Substitutions in a minibinder against a BlaI/MecI/CopY family regulator

The binder covered a largely helical surface of a BlaI/MecI/CopY family transcriptional regulator from Cellvibrionales, where leucine, valine and aromatic side chains were bordered by charged residues. All structures and binding effects described here were computed, and none was measured.

Target sequence: MKHRSQSNTLPQLGELELSVLRLLWECPEQEAKNIWQALPQAERLSLNTVQSTLERLHRKQLLHRHKKGRAYFYRPALERGEFLGKLLGGVIAKVHTGTLSPILSGFVDFADNISEESLTELEQLIAAKKQKRQVAP

The starting design, a three-helix minibinder of 63 residues: SFYDAFFEVLKEVLKNKELSFEEQEEIVKRELKRKYENGEISKIEALMLFLILLLIIYVLNNS

The two are predicted to dock like this:
Amino acid sequence: MKHRSQSNTLPQLGELELSVLRLLWECPEQEAKNIWQALPQAERLSLNTVQSTLERLHRKQLLHRHKKGRAYFYRPALERGEFLGKLLGGVIAKVHTGTLSPILSGFVDFADNISEESLTELEQLIAAKKQKRQVAP
Amino acid sequence: SFYDAFFEVLKEVLKNKELSFEEQEEIVKRELKRKYENGEISKIEALMLFLILLLIIYVLNNS
Repeated sequence: MKHRSQSNTLPQLGELELSVLRLLWECPEQEAKNIWQALPQAERLSLNTVQSTLERLHRKQLLHRHKKGRAYFYRPALERGEFLGKLLGGVIAKVHTGTLSPILSGFVDFADNISEESLTELEQLIAAKKQKRQVAP
Repeated sequence: SFYDAFFEVLKEVLKNKELSFEEQEEIVKRELKRKYENGEISKIEALMLFLILLLIIYVLNNS
């Protein structure tokens, strides 16, 4: 039995960490200086901060690295889909009954906002499910 | 793409962790609707992403 961590990935993930991962998914095999230079100006902190972020991501097993010349080059350890799956696994494990009402309300509101047909479709699905319940003794 | 939309909006959520659930929901709603209207994502993709992102902000606000 072996599991990757199922613990709180989201609380430990920072905005800068996500930005670095996104850059490396687009252009893998980069050294810290190149990643630092590629960051948007609003997110461009010191090179030392970027180096620390890369080390944290490596310790979290979200990046691999290898030495090429005198510098470490980093690449993602997980593809985007794998990372999303890991995120969702942690989220699903933390969802509690009774607190889903805001999520369902928000989803219905959004569906209505996007398309008038969405509410009609949802009404039809709910009616069909209620009909099945009434058939059961 | 689906992943680009997801990670762009997730970045906004992480940038704004201090905001309330309702405030973050509004950010997600606005960003996904804009991406749908611009043709960046389909209707189904927008609905899926909204549900996923709403679950994520729920965890951030209740952890």

Each variant was made from and compared with the reference, the best design up to that point.

The variant with D4P and E25Q was predicted to bind more weakly than the starting design. Binder Asp4 had lain near the like charge of target Glu26, and binder Glu25 had only grazed target Gly106. No reliable placement emerged, but proline may have disturbed helix 1 enough to outweigh any relief of repulsion.

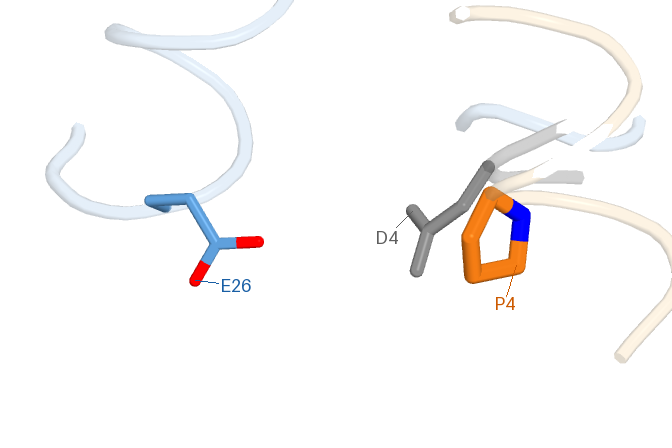
D4P near target Glu26, with the old side chain in gray, the new one in orange and target residues in blue. Each close-up shows one of several predicted models, with close polar atoms joined by dashes; the text goes by what most predictions agree on, which may be fewer bonds.

Y3E with F50M gave tighter predicted binding and became the reference. In helix 1, Tyr3 had rested against target Arg80, Gly81 and Leu84, whereas Glu3 formed a salt bridge with Arg80. In helix 3, Met50 kept target Phe110 but gave up Gly106 and Phe107. The new charge pair plausibly helped, although neither substitution was tested alone.

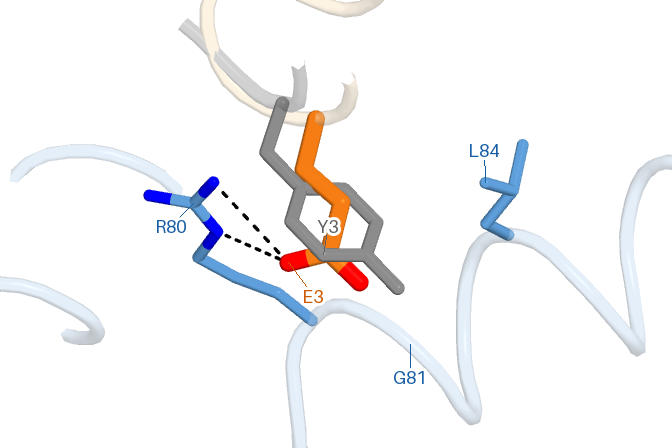
Y3E with target Arg80, Gly81 and Leu84.

Combining I56W and Y58L weakened predicted binding greatly. In helix 3, Ile56 had contacted target Leu10, and binder Tyr58 had met target Val95 and Ile103. The variant could not be placed with confidence, so crowding by tryptophan and loss of the tyrosine ring remained only possible causes.

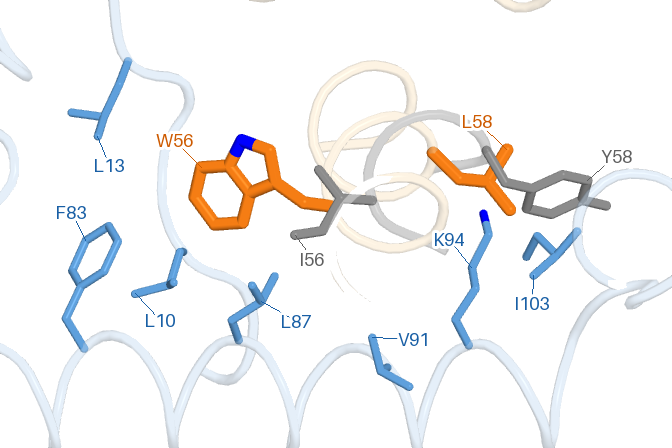
I56W and Y58L with target residues including Leu10, Val91 and Ile103.

With L14A, E18D and M50F, the design was predicted to bind far more weakly, and its position was uncertain. Binder Leu14 had lain against target Leu13, Glu15 and Leu18, a patch that alanine would cover poorly. This seemed the likeliest cause, since the binder's loop residue Glu18 had no lasting contact and Phe50 merely restored a starting residue.

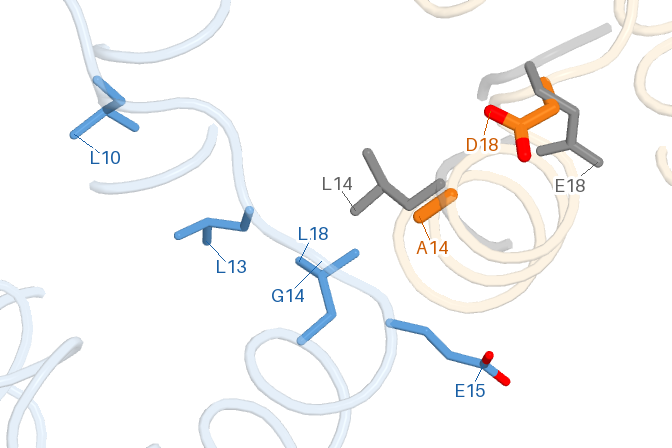
L14A and E18D with target residues including Leu13, Glu15 and Leu18.

M50P and L60K produced a large loss in predicted binding. Binder Met50 and Leu60 had touched target Phe110 and Leu10, respectively, and no dependable model of the new complex was obtained. Proline probably distorted helix 3, while lysine brought a charge to a nonpolar contact.

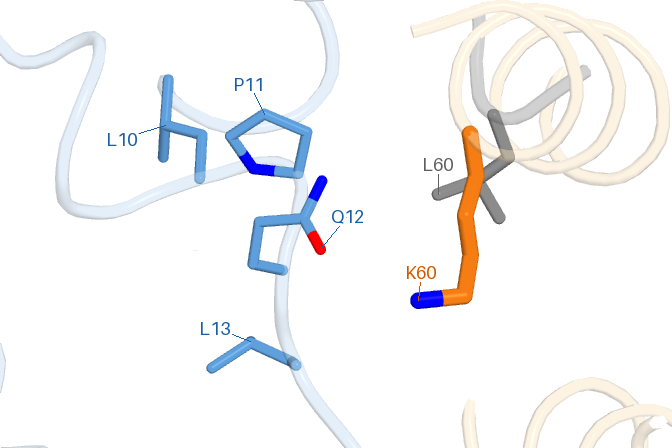
L60K with target Leu10, Pro11, Gln12 and Leu13.

The L10Y and I56A variant was predicted to bind much more weakly. Binder position 10, in helix 1, switched from target Leu18 to Leu87, while binder Ala56 lost target Leu10 and scarcely reached Val91. The binder's Lys17 also lost its hydrogen bonds to the target backbone, suggesting that the altered side-chain sizes had shifted the fit.

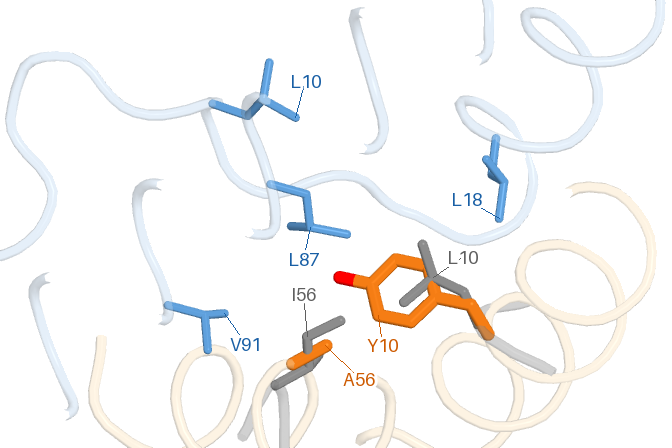
L10Y and I56A with target Leu10, Leu18, Leu87 and Val91.

For F7Q, K33Y and K43T together, predicted binding was far weaker. Binder Phe7 had sat among target Leu18, Arg22, Trp25 and Phe83, and binder Lys33 and Lys43 had hydrogen-bonded to target Asn113 and Ser115. Polar glutamine seemed a poor match for the aromatic site, but without a trustworthy structure the effects could not be told apart.

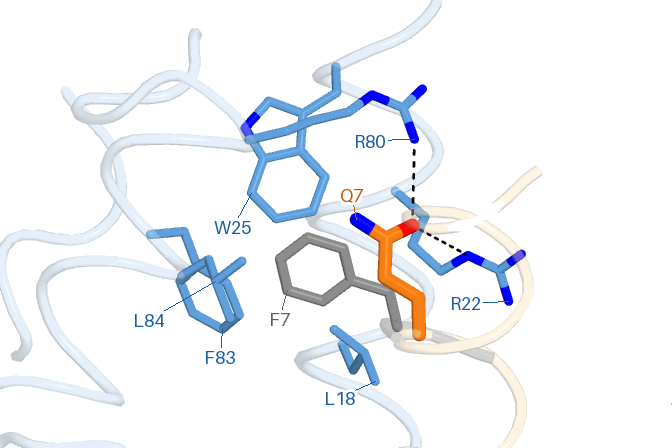
F7Q with target residues including Leu18, Arg22, Trp25 and Phe83.

K15S with L32W was also predicted to bind far more weakly. Binder Lys15 had lain against target Glu15, and Leu32, in binder helix 2, against target Phe110. The complex had no well-defined arrangement; tryptophan may have been too bulky, or serine may have removed a useful charge beside the glutamate.

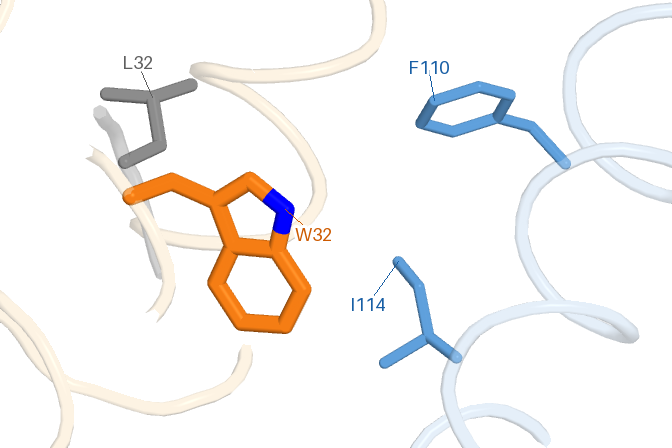
L32W with target Phe110 and Ile114.

The design carrying E8D and I52M was predicted to bind more tightly, and both substitutions entered the reference. Binder Asp8 preserved the salt bridge to target Arg22. In helix 3, Met52 reached target Leu84 as well as Leu88, which isoleucine had already touched. The longer, flexible side chain may have filled this nonpolar surface better, although contacts with target Leu10 were lost elsewhere.

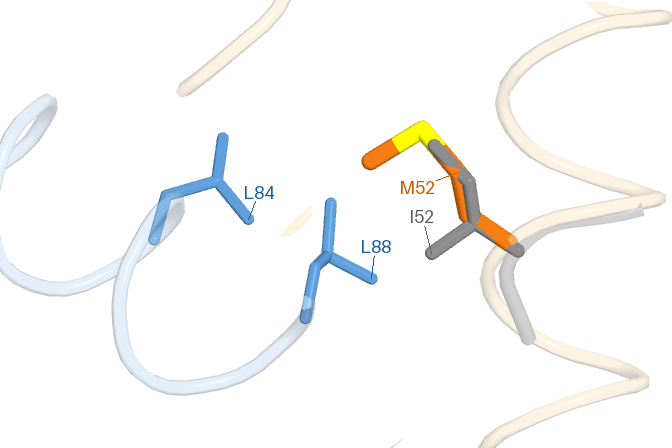
I52M with target Leu84 and Leu88.

K11E plus L14E sharply weakened predicted binding. Binder position 11 exchanged a salt bridge with target Glu43 for one with Arg22 and gained a hydrogen bond to Ser19. Binder Glu14, however, lost target Leu13, Gly14 and Leu18 and touched only the like-charged Glu15. Lost nonpolar packing and repulsion probably outweighed the new polar contacts.

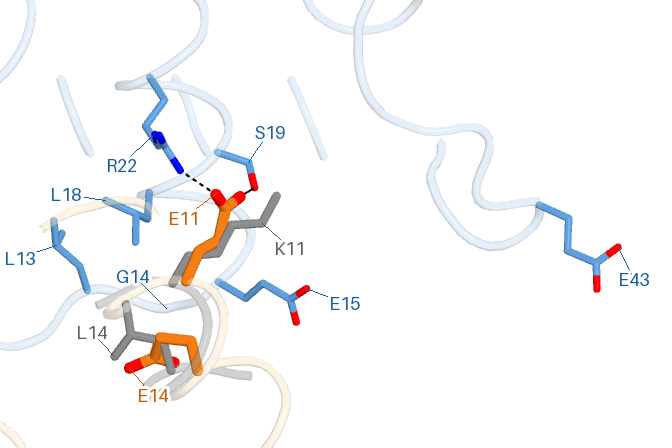
K11E and L14E with target residues including Glu15, Leu18, Arg22 and Glu43.

Much weaker binding was predicted for E3Q with F7I. Binder Gln3 stayed against target Arg80 but could not form the salt bridge. Binder Ile7 kept the neighbours of phenylalanine but lost a backbone hydrogen bond with target Arg22. The charge, the flat ring or both apparently mattered beyond simple proximity.

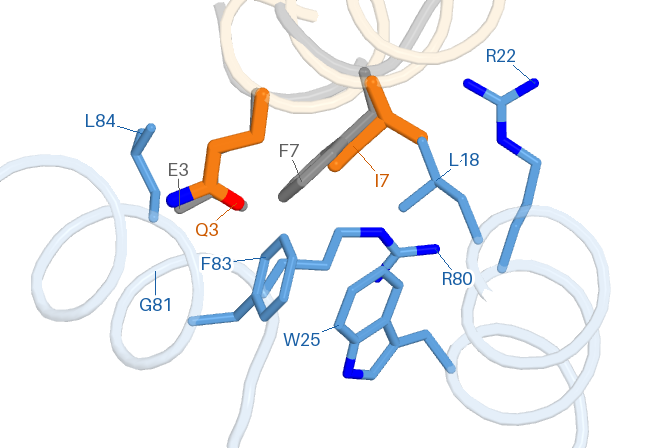
F7I and E3Q with target residues including Arg22, Trp25, Arg80 and Phe83.

The F7M and K33R variant was predicted to bind more weakly. Binder Met7 lost target Leu18 and the backbone hydrogen bond with Arg22, while binder Arg33 kept the hydrogen bond to target Asn113 but lost Ile114. The salt bridge from binder Glu3 also disappeared. The result again fitted a preference for a ring at position 7.

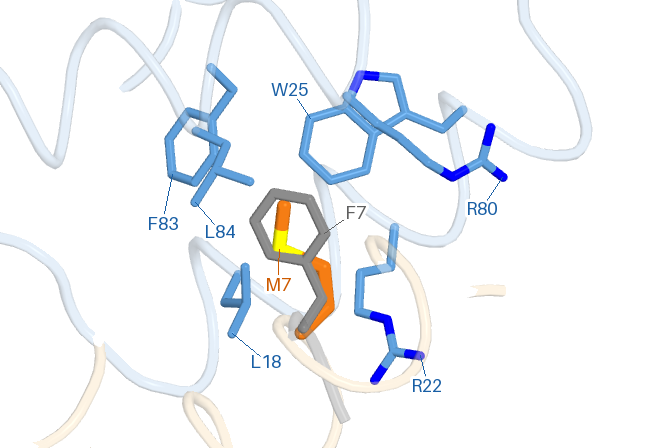
F7M with target residues including Leu18, Arg22 and Trp25.

K11L, E25R and K29Q together tightened predicted binding and were carried forward. Binder Leu11 gave up the salt bridge to target Glu43 but added Leu18 to its contact with Glu15, plausibly extending the nonpolar face of helix 1. In helix 2, Gln29 traded a salt bridge with target Asp109 for contact with Asn113, and binder Arg25 only brushed the target. Individual contributions were unresolved.

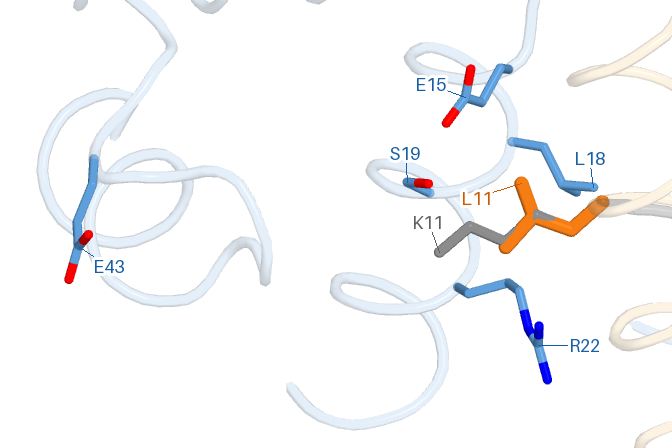
K11L with target residues including Glu15, Leu18 and Glu43.

With K15R, L32Y and M50I, the binder was predicted to bind more weakly. Its Arg15 gained a salt bridge to target Glu15, its Tyr32 retained target Phe110, and its Ile50 added target Phe107. These contacts did not explain the decline, although binder Phe7 lost its backbone hydrogen bond and binder Leu47 lost target Ile114.

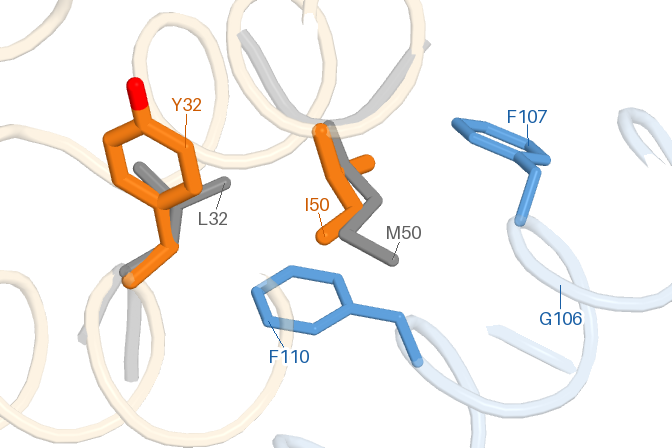
M50I and L32Y with target Gly106, Phe107 and Phe110.

Predicted binding fell steeply with Q29K and M50A. Binder Lys29 recovered the salt bridge to target Asp109, and binder Ala50 still touched target Phe110, but binder Leu54 lost target Ile103. Because earlier references had accommodated Lys29, the much smaller nonpolar surface of alanine was the more likely cause.

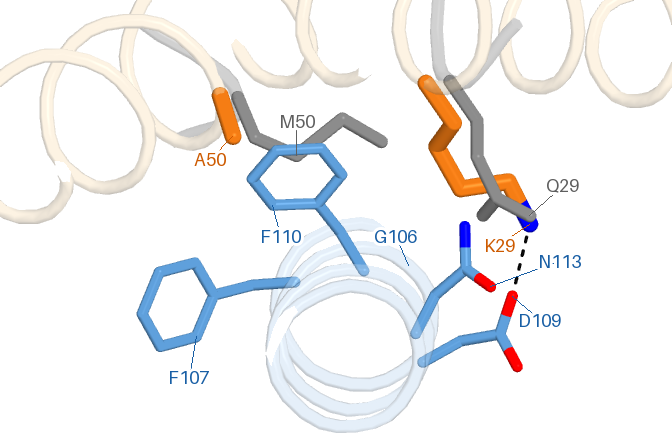
Q29K and M50A with target residues including Asp109, Phe110 and Asn113.

F21L combined with L47V was predicted to bind more weakly. In helix 2, Leu21 did not maintain the contact that phenylalanine had made with target Pro102. In helix 3, Val47 kept target Phe107 but lost Phe110, Ala111 and Ile114. Both replacements appeared too short to cover their sites.

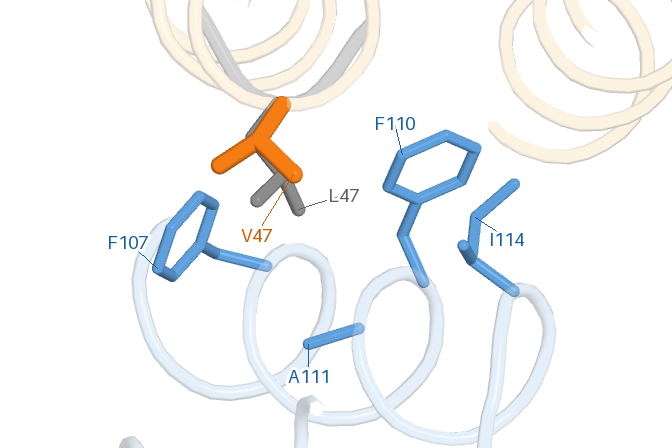
L47V with target Phe107, Phe110, Ala111 and Ile114.

D8E and L55V led to weaker predicted binding. Binder Glu8 still paired with target Arg22, while binder Val55 kept target Ile103 and exchanged Val95 for Val91. The binder also lost the Glu3 salt bridge and the Phe7 backbone hydrogen bond, which suggested a small displacement of helix 1.

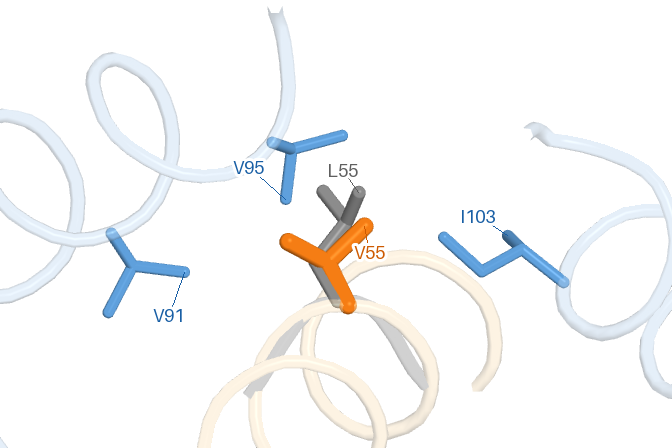
L55V with target Val91, Val95 and Ile103.

The variant with F6L and L14Y was predicted to bind far more weakly. Binder Leu6 kept target Leu84 but no longer reached Leu87, and binder Tyr14 kept target Leu13 and Leu18 but lost Glu15. Binder Phe7 and Lys17 each lost a hydrogen bond, so helix 1 may have seated less well.

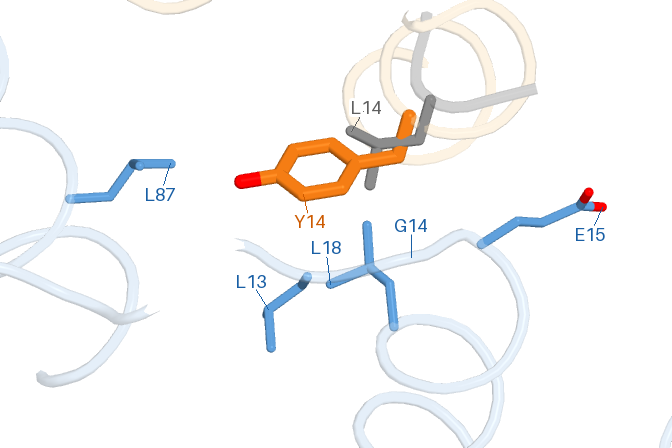
L14Y with target residues including Leu13, Glu15 and Leu18.

The best design overall carried Y3E, E8D, K11L, E25R, K29Q, F50M and I52M. It was predicted to bind far more tightly than the starting design, with a confidently modelled interface.

Final sequence: SFEDAFFDVLLEVLKNKELSFEEQREIVQRELKRKYENGEISKIEALMLMLMLLLIIYVLNNS

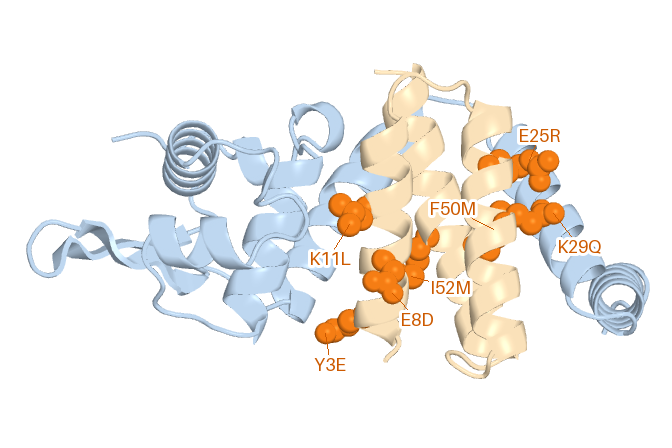
The final complex, with the target in pale blue, the binder in pale orange and side chains that differ from the start as orange spheres.

Against this target, the predictions favored a broad nonpolar face with polar contacts at its edges, although every preference was inferred from combined substitutions. On binder helix 1, this meant phenylalanine at 6 against target Leu84 and Leu87, phenylalanine at 7 beside target Trp25 and Phe83, and leucines at 10, 11 and 14 around target Leu18. Acidic residues at binder positions 3 and 8 paired with target Arg80 and Arg22, while binder Lys17 and Lys33 supplied hydrogen bonds. On the other helices, the favored residues were Leu32, Leu47 and Met50 around target Phe110, methionine at 52 against target Leu84 and Leu88, and leucine at 55 and isoleucine at 56 farther along the face.

The predictions disfavored proline within helices, shortened nonpolar side chains at 14, 47, 50 and 56, bulky aromatics at 10, 14, 32 and 56, and negative charge beside target Glu15. Additional salt bridges did not appear to compensate for lost packing.